Fitting an antibody to a charged face of a DUF6429 protein

Charged side chains are comfortable in water, and a binder that covers them has to offer something in return. That is the problem posed by this site on a DUF6429 domain-containing protein from unclassified Parabacteroides, where acidic groups, lysines and a histidine lie among patches of hydrophobic surface.

The target sequence is: MKTIDEVKRDLTLILLYLNSWEEQAHVPYRRSWKGYDFDDIDKLIEQEFISGKHTSKSISFYEEGIAKAKELAKEYGIEV

The starting antibody Fv is: VH: QVQLVQSGAEVKKPGASVKVSCKASGYTFTDFLIHWVRQAPGQRLEWMGWIQIKTDTIKYSQKFQGRVTITRDTSASTAYMELSSLRSEDTAVYYCAGIVTIYILHFRLDYWGQGTLVTVSS VL: DIQMTQSPSTLSASVGDRVTITCRASQSIIDYLAWYQQKPGKAPKLLIYDATTLQSGVPSRFSGSGSGTEFTLTISSLQPDDFATYYCQQYFRTRVTFGQGTKVEIK

The two are predicted to dock like this:
């Protein structure tokens, strides 16, 4: 059974993915705005699902993070 | 003015351990992210690990996993790196380096300590 | 881990020359790349971060370019003070890696 904090982090990754967009071909091309709790963002960076810079308003997805976001969305009954 | 000041040079025998200190000043200590990087004579920079002071979150280089321990003492504004089971190949200058931030973990290295020479000889 | 490969390993140049050093990543790191200068007996000094952004206090003759997997540090007109070894560093993943270094020698 997941804790409340684990659920919040799951939902943060799902929301990052649902609000994401694609960029140009020569970089990781899926990005999303940093409109979420910074502790959750830092944990997702530590888990290497996303990358982020202190000075950027957005994050970039790793492939692992995209896969995880899709897996979690399915677990929570969300079509992606 | 941010400063990172390291402990003095050390001479050790193979099999021993060494613990190098890095005292940070010029900013709130808990806002530092501190890396440990070494450089053997004539060799490239080699990353060993980092610690986010505020959360005590630590990441180690796979090469050093199991031999390196990174810690901090917030009351002393000091980070430590301990390397165990020393070999002659561990002779190097050990640096602490870092950046001031509390939220995002991917960083370039703005500030560098002066380096600590550790010599491992029989 | 992301491997960082620099070229050349050593180069000789004269004062006034344009110097170019390259750094290649084993996978895309977007622009999460820094360049450092290190002089003998000294700690490294940050020159450029985020691939192209000049650190405060660094002379404008230094510039960085590139994204993805290939990056370049350029010194537009080499000065005597620029004799040093230069390193690239990725910070795209949480485990940092450095290039092997490029030693710039004054001819």
């Amino acid at each position: 059974m997941k804790t409340i904090d684990e659920v919040k982090r799951d939902l943060t990754l799902i929301l990052l993915y649902l609000n994401s967009w694609e960029e140009q071909a020569h970089v990781p091309y899926r990005r999303s705005w940093k409109g979420y709790d910074f502790d959750d963002i830092d944990k997702l960076i530590e888990q290497e699902f996303i990358s982020g810079k202190h000075t950027s308003k957005s994050i970039s997805f790793y492939e692992e993070g995209i896969a995880k976001a899709k897996e979690l969305a399915k677990e929570y009954g969300i079509e992606v | 003015q941010v400063q990172l000041v390291q402990s003095g040079a050390e001479v050790k025998k193979p099999g021993a351990s060494v613990k190098v200190s890095c005292k940070a000043s010029g900013y709130t200590f808990t806002d530092f992210l501190i890396h440990w990087v070494r450089q053997a004579p004539g060799q490239r920079l080699e990353w060993m690990g980092w610690i986010q002071i505020k959360t005590d979150t630590i990441k180690y280089s796979q090469k050093f996993q199991g031999r390196v321990t990174i810690t901090r003492d917030t009351s002393a504004s000091t980070a430590y790196m301990e390397l165990s089971s020393l070999r002659s190949e561990d002779t190097a200058v050990y640096y602490c380096a870092g950046i001031v931030t509390i939220y995002i973990l991917h960083f370039r290295l703005d500030y560098w300590g002066q380096g600590t020479l550790v010599t491992v000889s029989s | 881990d992301i491997q960082m490969t620099q070229s050349p390993s050593t180069l000789s140049a004269s004062v006034g020359d344009r110097v170019t050093i390259t750094c290649r990543a084993s996978q895309s790191i977007i622009d999460y790349l820094a360049w450092y200068q290190q002089k003998p007996g000294k700690a490294p000094k940050l020159l450029i971060y985020d691939a192209t952004t000049l650190q405060s206090g660094v002379p404008s003759r230094f510039s960085g370019s590139g994204s993805g997997t290939e990056f370049t540090l350029t010194i537009s007109s080499l000065q005597p003070d620029d004799f040093a070894t230069y390193y690239c560093q990725q910070y795209f993943r949480t485990r940092v890696t450095f290039g092997q270094g490029t030693k710039v020698e004054i001819k």

Antibody residues carry a VH or VL label, unlabelled residues belong to the target, and numbering runs sequentially along each chain. Every structure and binding verdict here comes from prediction, not measurement. Each mutant is made from the running best, initially the starting Fv.

The first mutation, VL R93→I, replaces an arginine that rests on Y62 and forms a salt bridge with E64. The mutant is predicted to bind far worse, with no reliable pose. Isoleucine cannot pair with glutamate, so the missing charge is a likely cause.

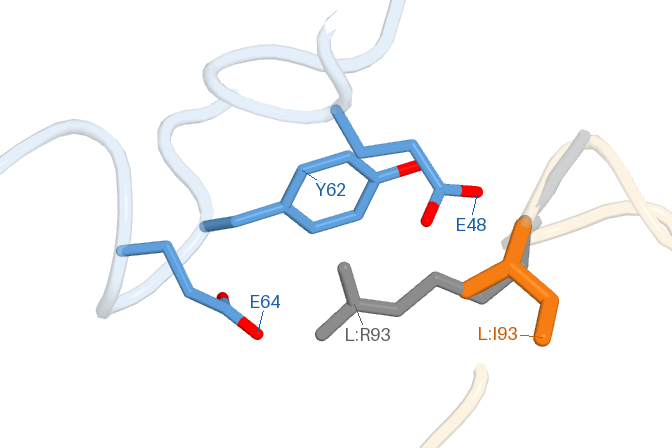
VL R93→I near target E48, Y62 and E64, with the old side chain gray, the new one orange and target residues blue. In every panel, a dashed line is a polar contact in that particular model; the description keeps to bonds found in a majority of the models.

VH L105→V shortens a CDR-H3 leucine lying against the helical residues I45 and E46. Predicted binding is far worse, and the complex has no convincing arrangement. Valine is still hydrophobic but may lack the reach.

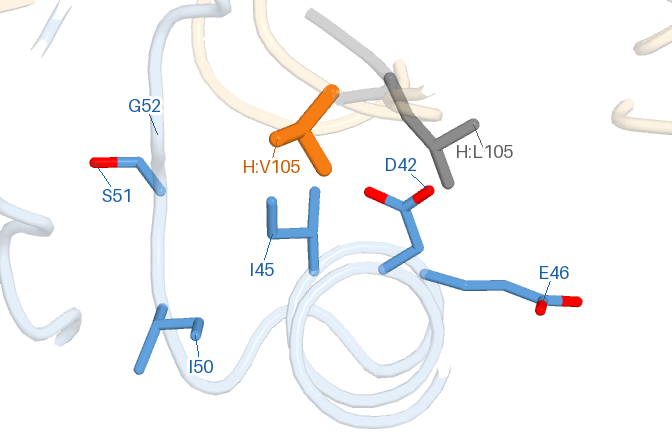
VH L105→V overlaid on the earlier pose, beside target I45 and E46.

In CDR-L1, VL Y32→R swaps out a tyrosine that hydrogen bonds to S51 and covers the loop from S51 to K53. This mutant is predicted to bind much worse and cannot be placed with confidence. Arginine gives up the flat ring and probably puts positive charge too near K53.

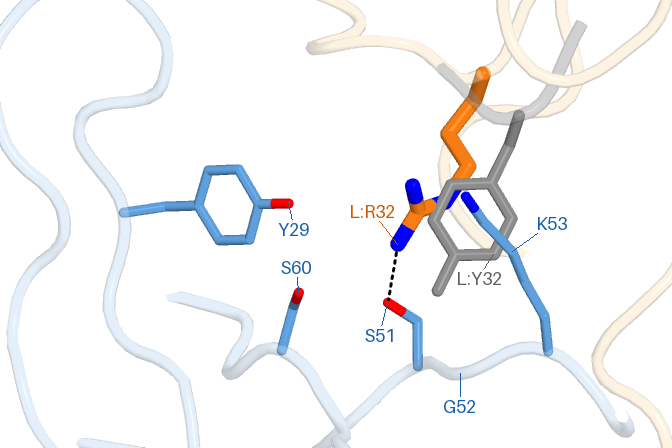
VL Y32→R beside target S51, G52 and K53.

VH L105→R puts a long, charged side chain where leucine meets I45 and E46. It is predicted to bind far worse, leaving the pose uncertain. Any attraction to E46 apparently fails to repay the loss of leucine's fit.

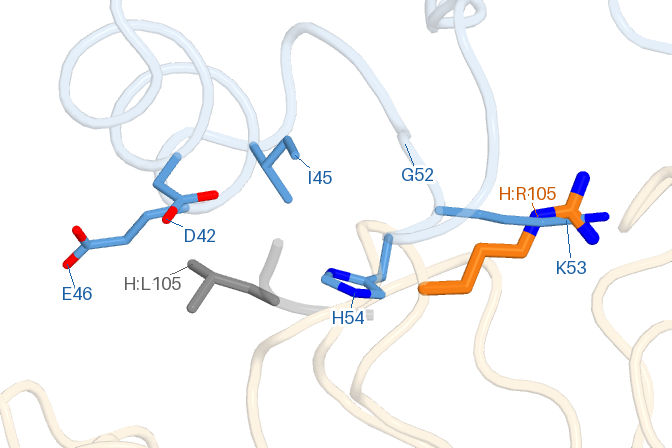
VH L105→R overlaid near target D42, I45 and E46.

VH L105→T offers the same two target residues a small, polar neighbor. Modelled binding drops steeply, and no dependable pose emerges. Taken with valine and arginine, this suggests that both leucine's shape and its nonpolar character matter.

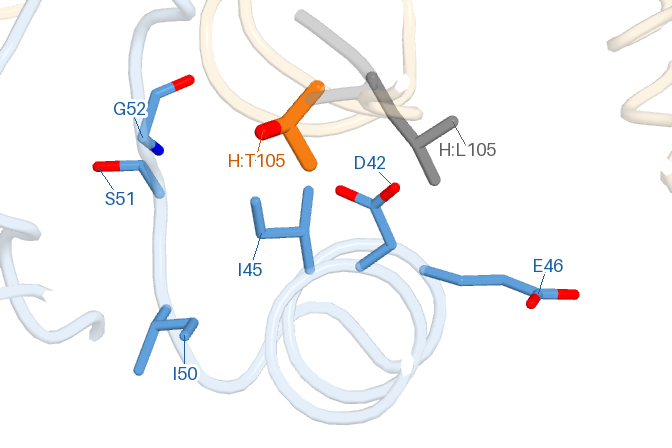
VH L105→T overlaid near target I45 and E46.

The next mutant combines VH F107→L, at a ring that only grazes H54, with VL Y32→I, at the tyrosine covering S51 to K53. The pair is predicted to bind far worse and yields no trustworthy structure. Losing the tyrosine's ring and hydroxyl could explain this, but either mutation might be responsible.

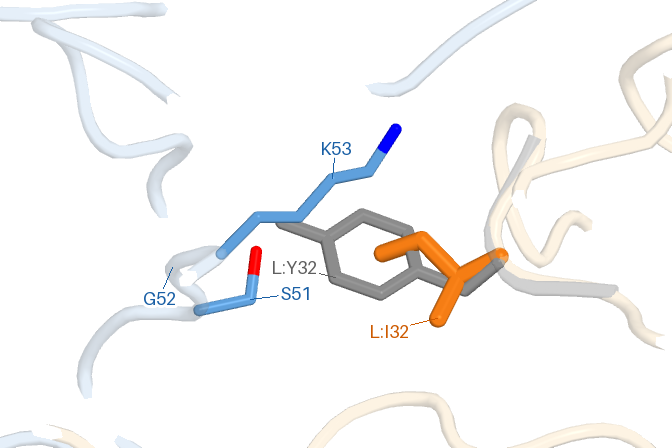
VL Y32→I overlaid near target S51, G52 and K53.

VH F107→L is now paired with VL S28→D, which changes a serine in faint contact with V27. The prediction is much worse binding, with no settled pose. Neither old residue makes much contact, so the interface offers little explanation.

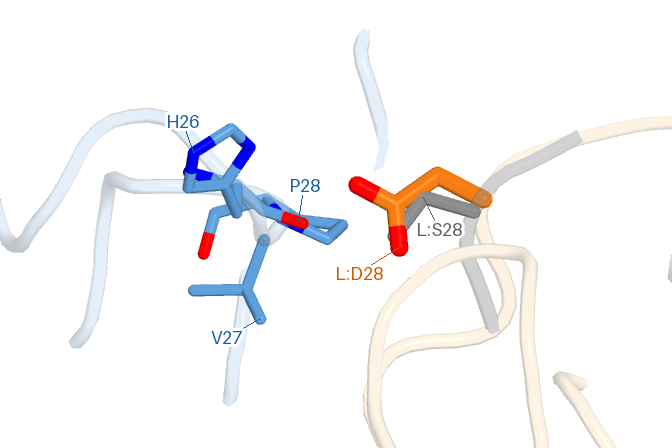
VL S28→D overlaid near target H26, V27 and P28.

VH T101→I makes a CDR-H3 threonine that skims H54 larger and nonpolar. The mutant is predicted to bind far worse, and its placement is unresolved. This position may prefer a side chain that can hydrogen bond.

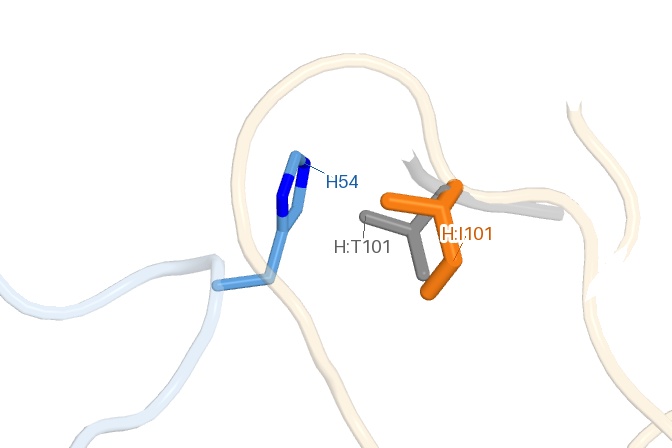
VH T101→I overlaid near target H54.

VL D31→N neutralizes an aspartate that forms a salt bridge with K53. Binding is predicted to be far worse, again without a reliable pose. Because asparagine is nearly the same size, the charge is probably what counts.

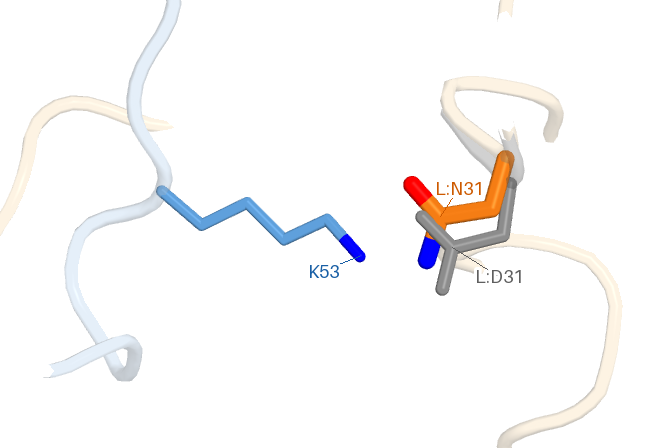
VL D31→N overlaid near target K53.

On its own, VH F107→L removes the ring at the edge of H54. It is predicted to bind far worse, with no credible pose, so this mutation could account for both earlier double mutants. So slight a contact does not explain the loss; perhaps the ring supports the shape of CDR-H3.

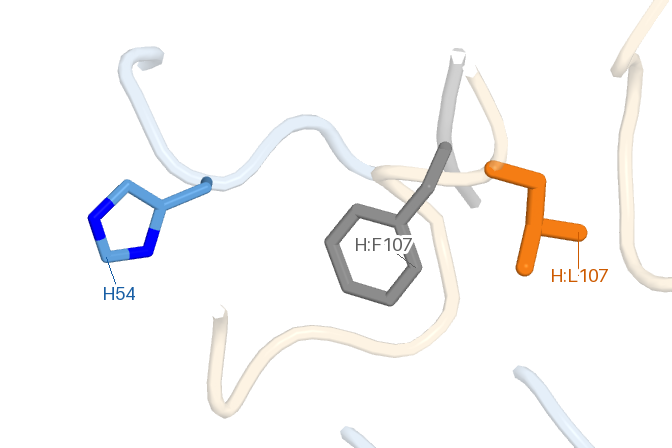
VH F107→L overlaid near target H54.

VH T101→H puts an imidazole in place of the threonine that brushes H54. This mutant is predicted to bind better and becomes the running best. The histidine hydrogen bonds to D42, which an isoleucine side chain cannot do. Nearby, VH I104 trades I45 for F38, and VH F107 settles against I45. The gain plausibly reflects both the polar contact and a reseated loop.

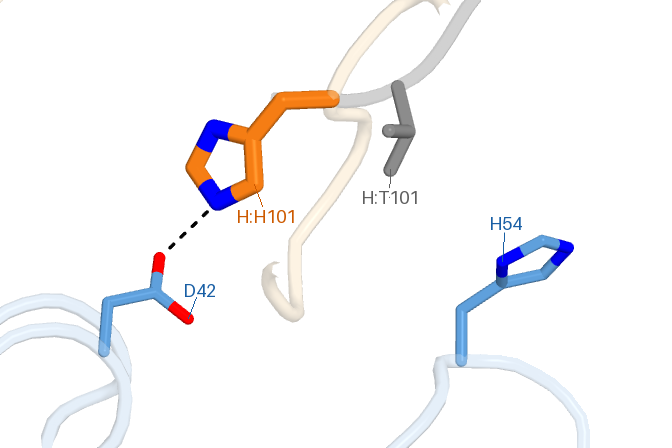
VH T101→H with target D42 and H54.

Further along CDR-H3, VH R108→L removes a positive charge that has only marginal contact with H54. Predicted binding is far better, and the mutation is carried forward. The leucine has no lasting contact with the target, but VL Y32 gains a hydrogen bond to the G52 backbone and VL R93 a salt bridge with E48. The benefit seems indirect, possibly through how the loops sit.

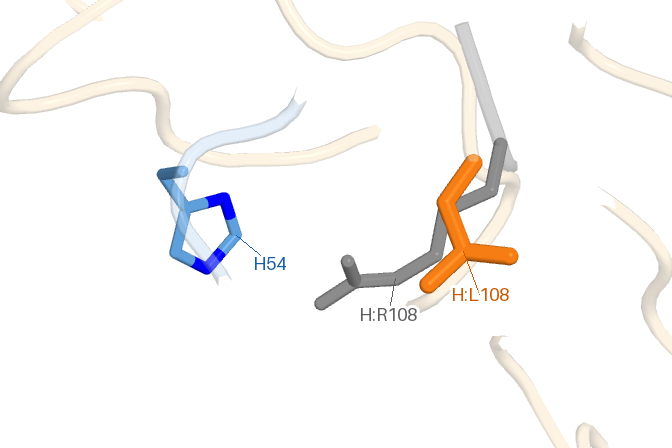
VH R108→L with target H54.

VH Q52→V and VH H106→D come together. The CDR-H2 glutamine hardly reaches D42 and E46, while the histidine by now leans on K53 and H54. The double mutant is predicted to bind better and takes over as the running best.

The aspartate stays against K53 and hydrogen bonds to both the backbone and side chain of H54, whereas the valine only grazes E46. VH T55 and VH T57 gain hydrogen bonds to E46. At E48, a salt bridge from VH K59 replaces the one from VL R93, and VL T94 loses its backbone hydrogen bond. Either the aspartate's bonds or a closer fit of CDR-H2 could be behind the gain, and neither mutation can take sole credit.

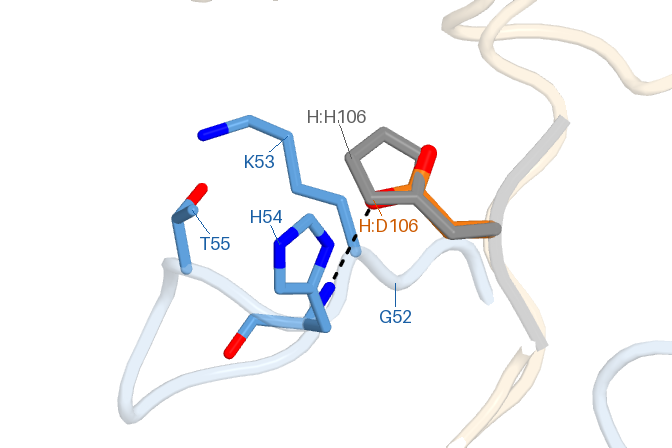
VH H106→D with target G52, K53, H54 and T55.

VH Y103→P exchanges a tyrosine resting on F38 for a compact, rigid ring. Predicted binding is about the same, so the running best stands. Proline still meets F38, and VH H101 now presses against D42. An aromatic side chain appears unnecessary here.

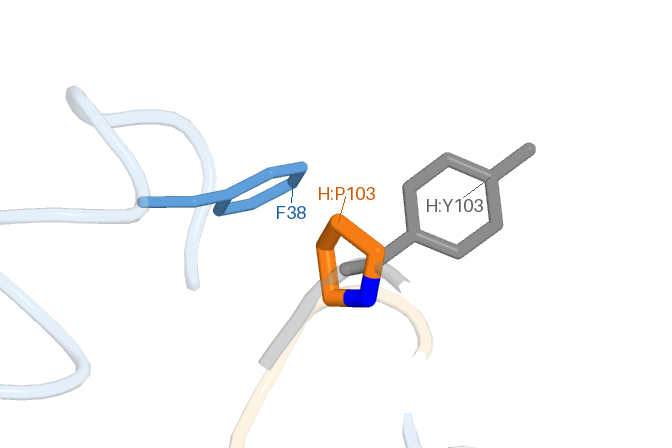
VH Y103→P with target F38.

Another mutant joins VH L105→E to VL T94→Y. The leucine lies across D42, I45 and E46, its backbone hydrogen bonded to D42, while the threonine touches and hydrogen bonds to E48. This combination is predicted to bind far worse and is dropped.

The glutamate sits against I45 and S51, and the tyrosine, still touching E48, bonds instead to the I45 backbone. VH T55 and VH T57 lose their hydrogen bonds to E46. Repulsion between the new glutamate and the acidic helix is a reasonable guess, though the tyrosine may contribute.

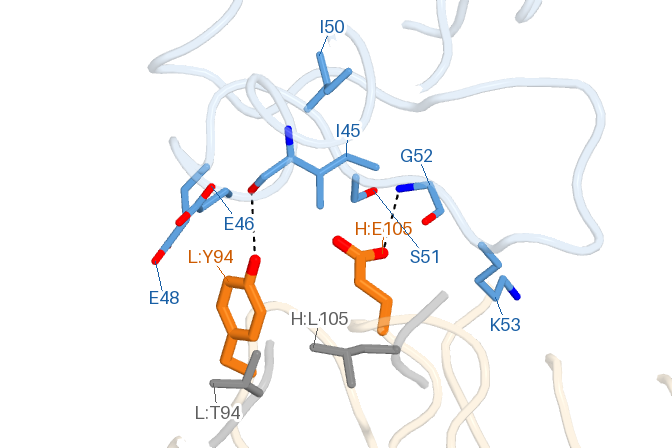
VH L105→E and VL T94→Y with target I45, E46, E48 and S51.

VH Y103→S with VH D106→G trims both the ring on F38 and the aspartate that holds K53 and H54. Predicted binding is essentially unchanged, and the running best stays. Serine still touches F38, but glycine makes no consistent contact. VL F92 gains a backbone hydrogen bond to S51 as VL Y32 loses its own bond there, while VH I104 leaves K34 and VH L105 leaves I45. The aspartate's bonds seem dispensable, at least alongside this serine.

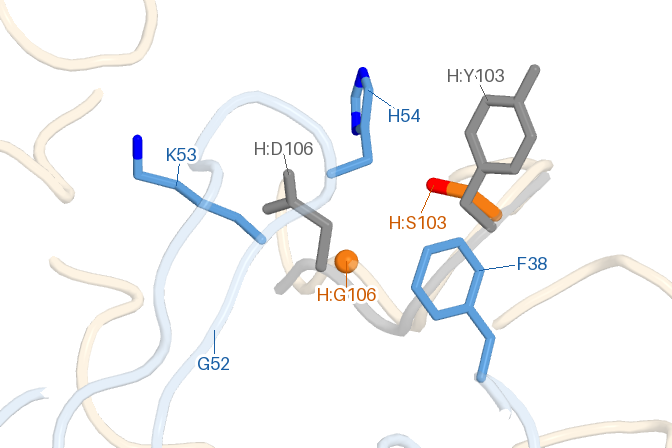
VH Y103→S and VH D106→G with target F38, K53 and H54.

The best design overall carries VH Q52→V, VH T101→H, VH H106→D and VH R108→L. It has a confidently modelled interface and is predicted to bind far better than the start.

Its sequence is: VH: QVQLVQSGAEVKKPGASVKVSCKASGYTFTDFLIHWVRQAPGQRLEWMGWIVIKTDTIKYSQKFQGRVTITRDTSASTAYMELSSLRSEDTAVYYCAGIVHIYILDFLLDYWGQGTLVTVSS VL: DIQMTQSPSTLSASVGDRVTITCRASQSIIDYLAWYQQKPGKAPKLLIYDATTLQSGVPSRFSGSGSGTEFTLTISSLQPDDFATYYCQQYFRTRVTFGQGTKVEIK

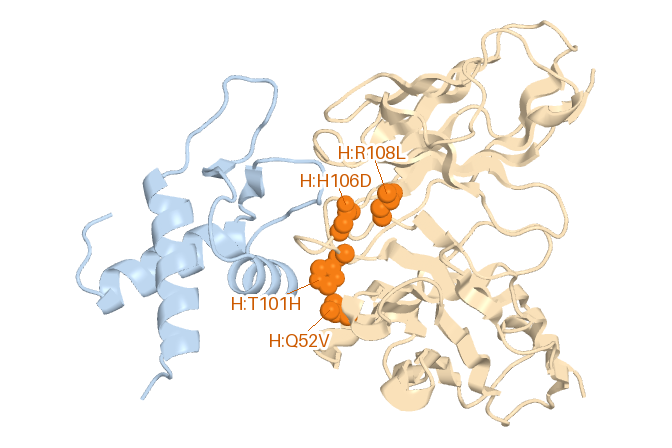
The final complex, with the target pale blue, the binder pale orange and the mutated side chains as orange spheres.

The predictions favor a binder that covers this target's hydrophobic patch and pairs with the surrounding charges. VH I104, VH L105 and VH F107 gather around I45, with VH I104 extending to F38 and I41. K53 is met by the acidic VL D31 and VL D50 and the ring of VL Y32. VL F92 and VL R93 cover Y62, the arginine also pairing with E64. Hydroxyls at VH T55 and VH T57 serve E46, while VH K59 and VL T94 serve E48.

Within CDR-H3, the predictions prefer histidine to threonine or isoleucine at VH 101, and leucine to arginine at VH 108, while VH 103 and VH 106 look more forgiving. They argue against shortening or charging VH L105, removing the rings of VH F107 or VL Y32, and neutralizing VL D31 or VL R93.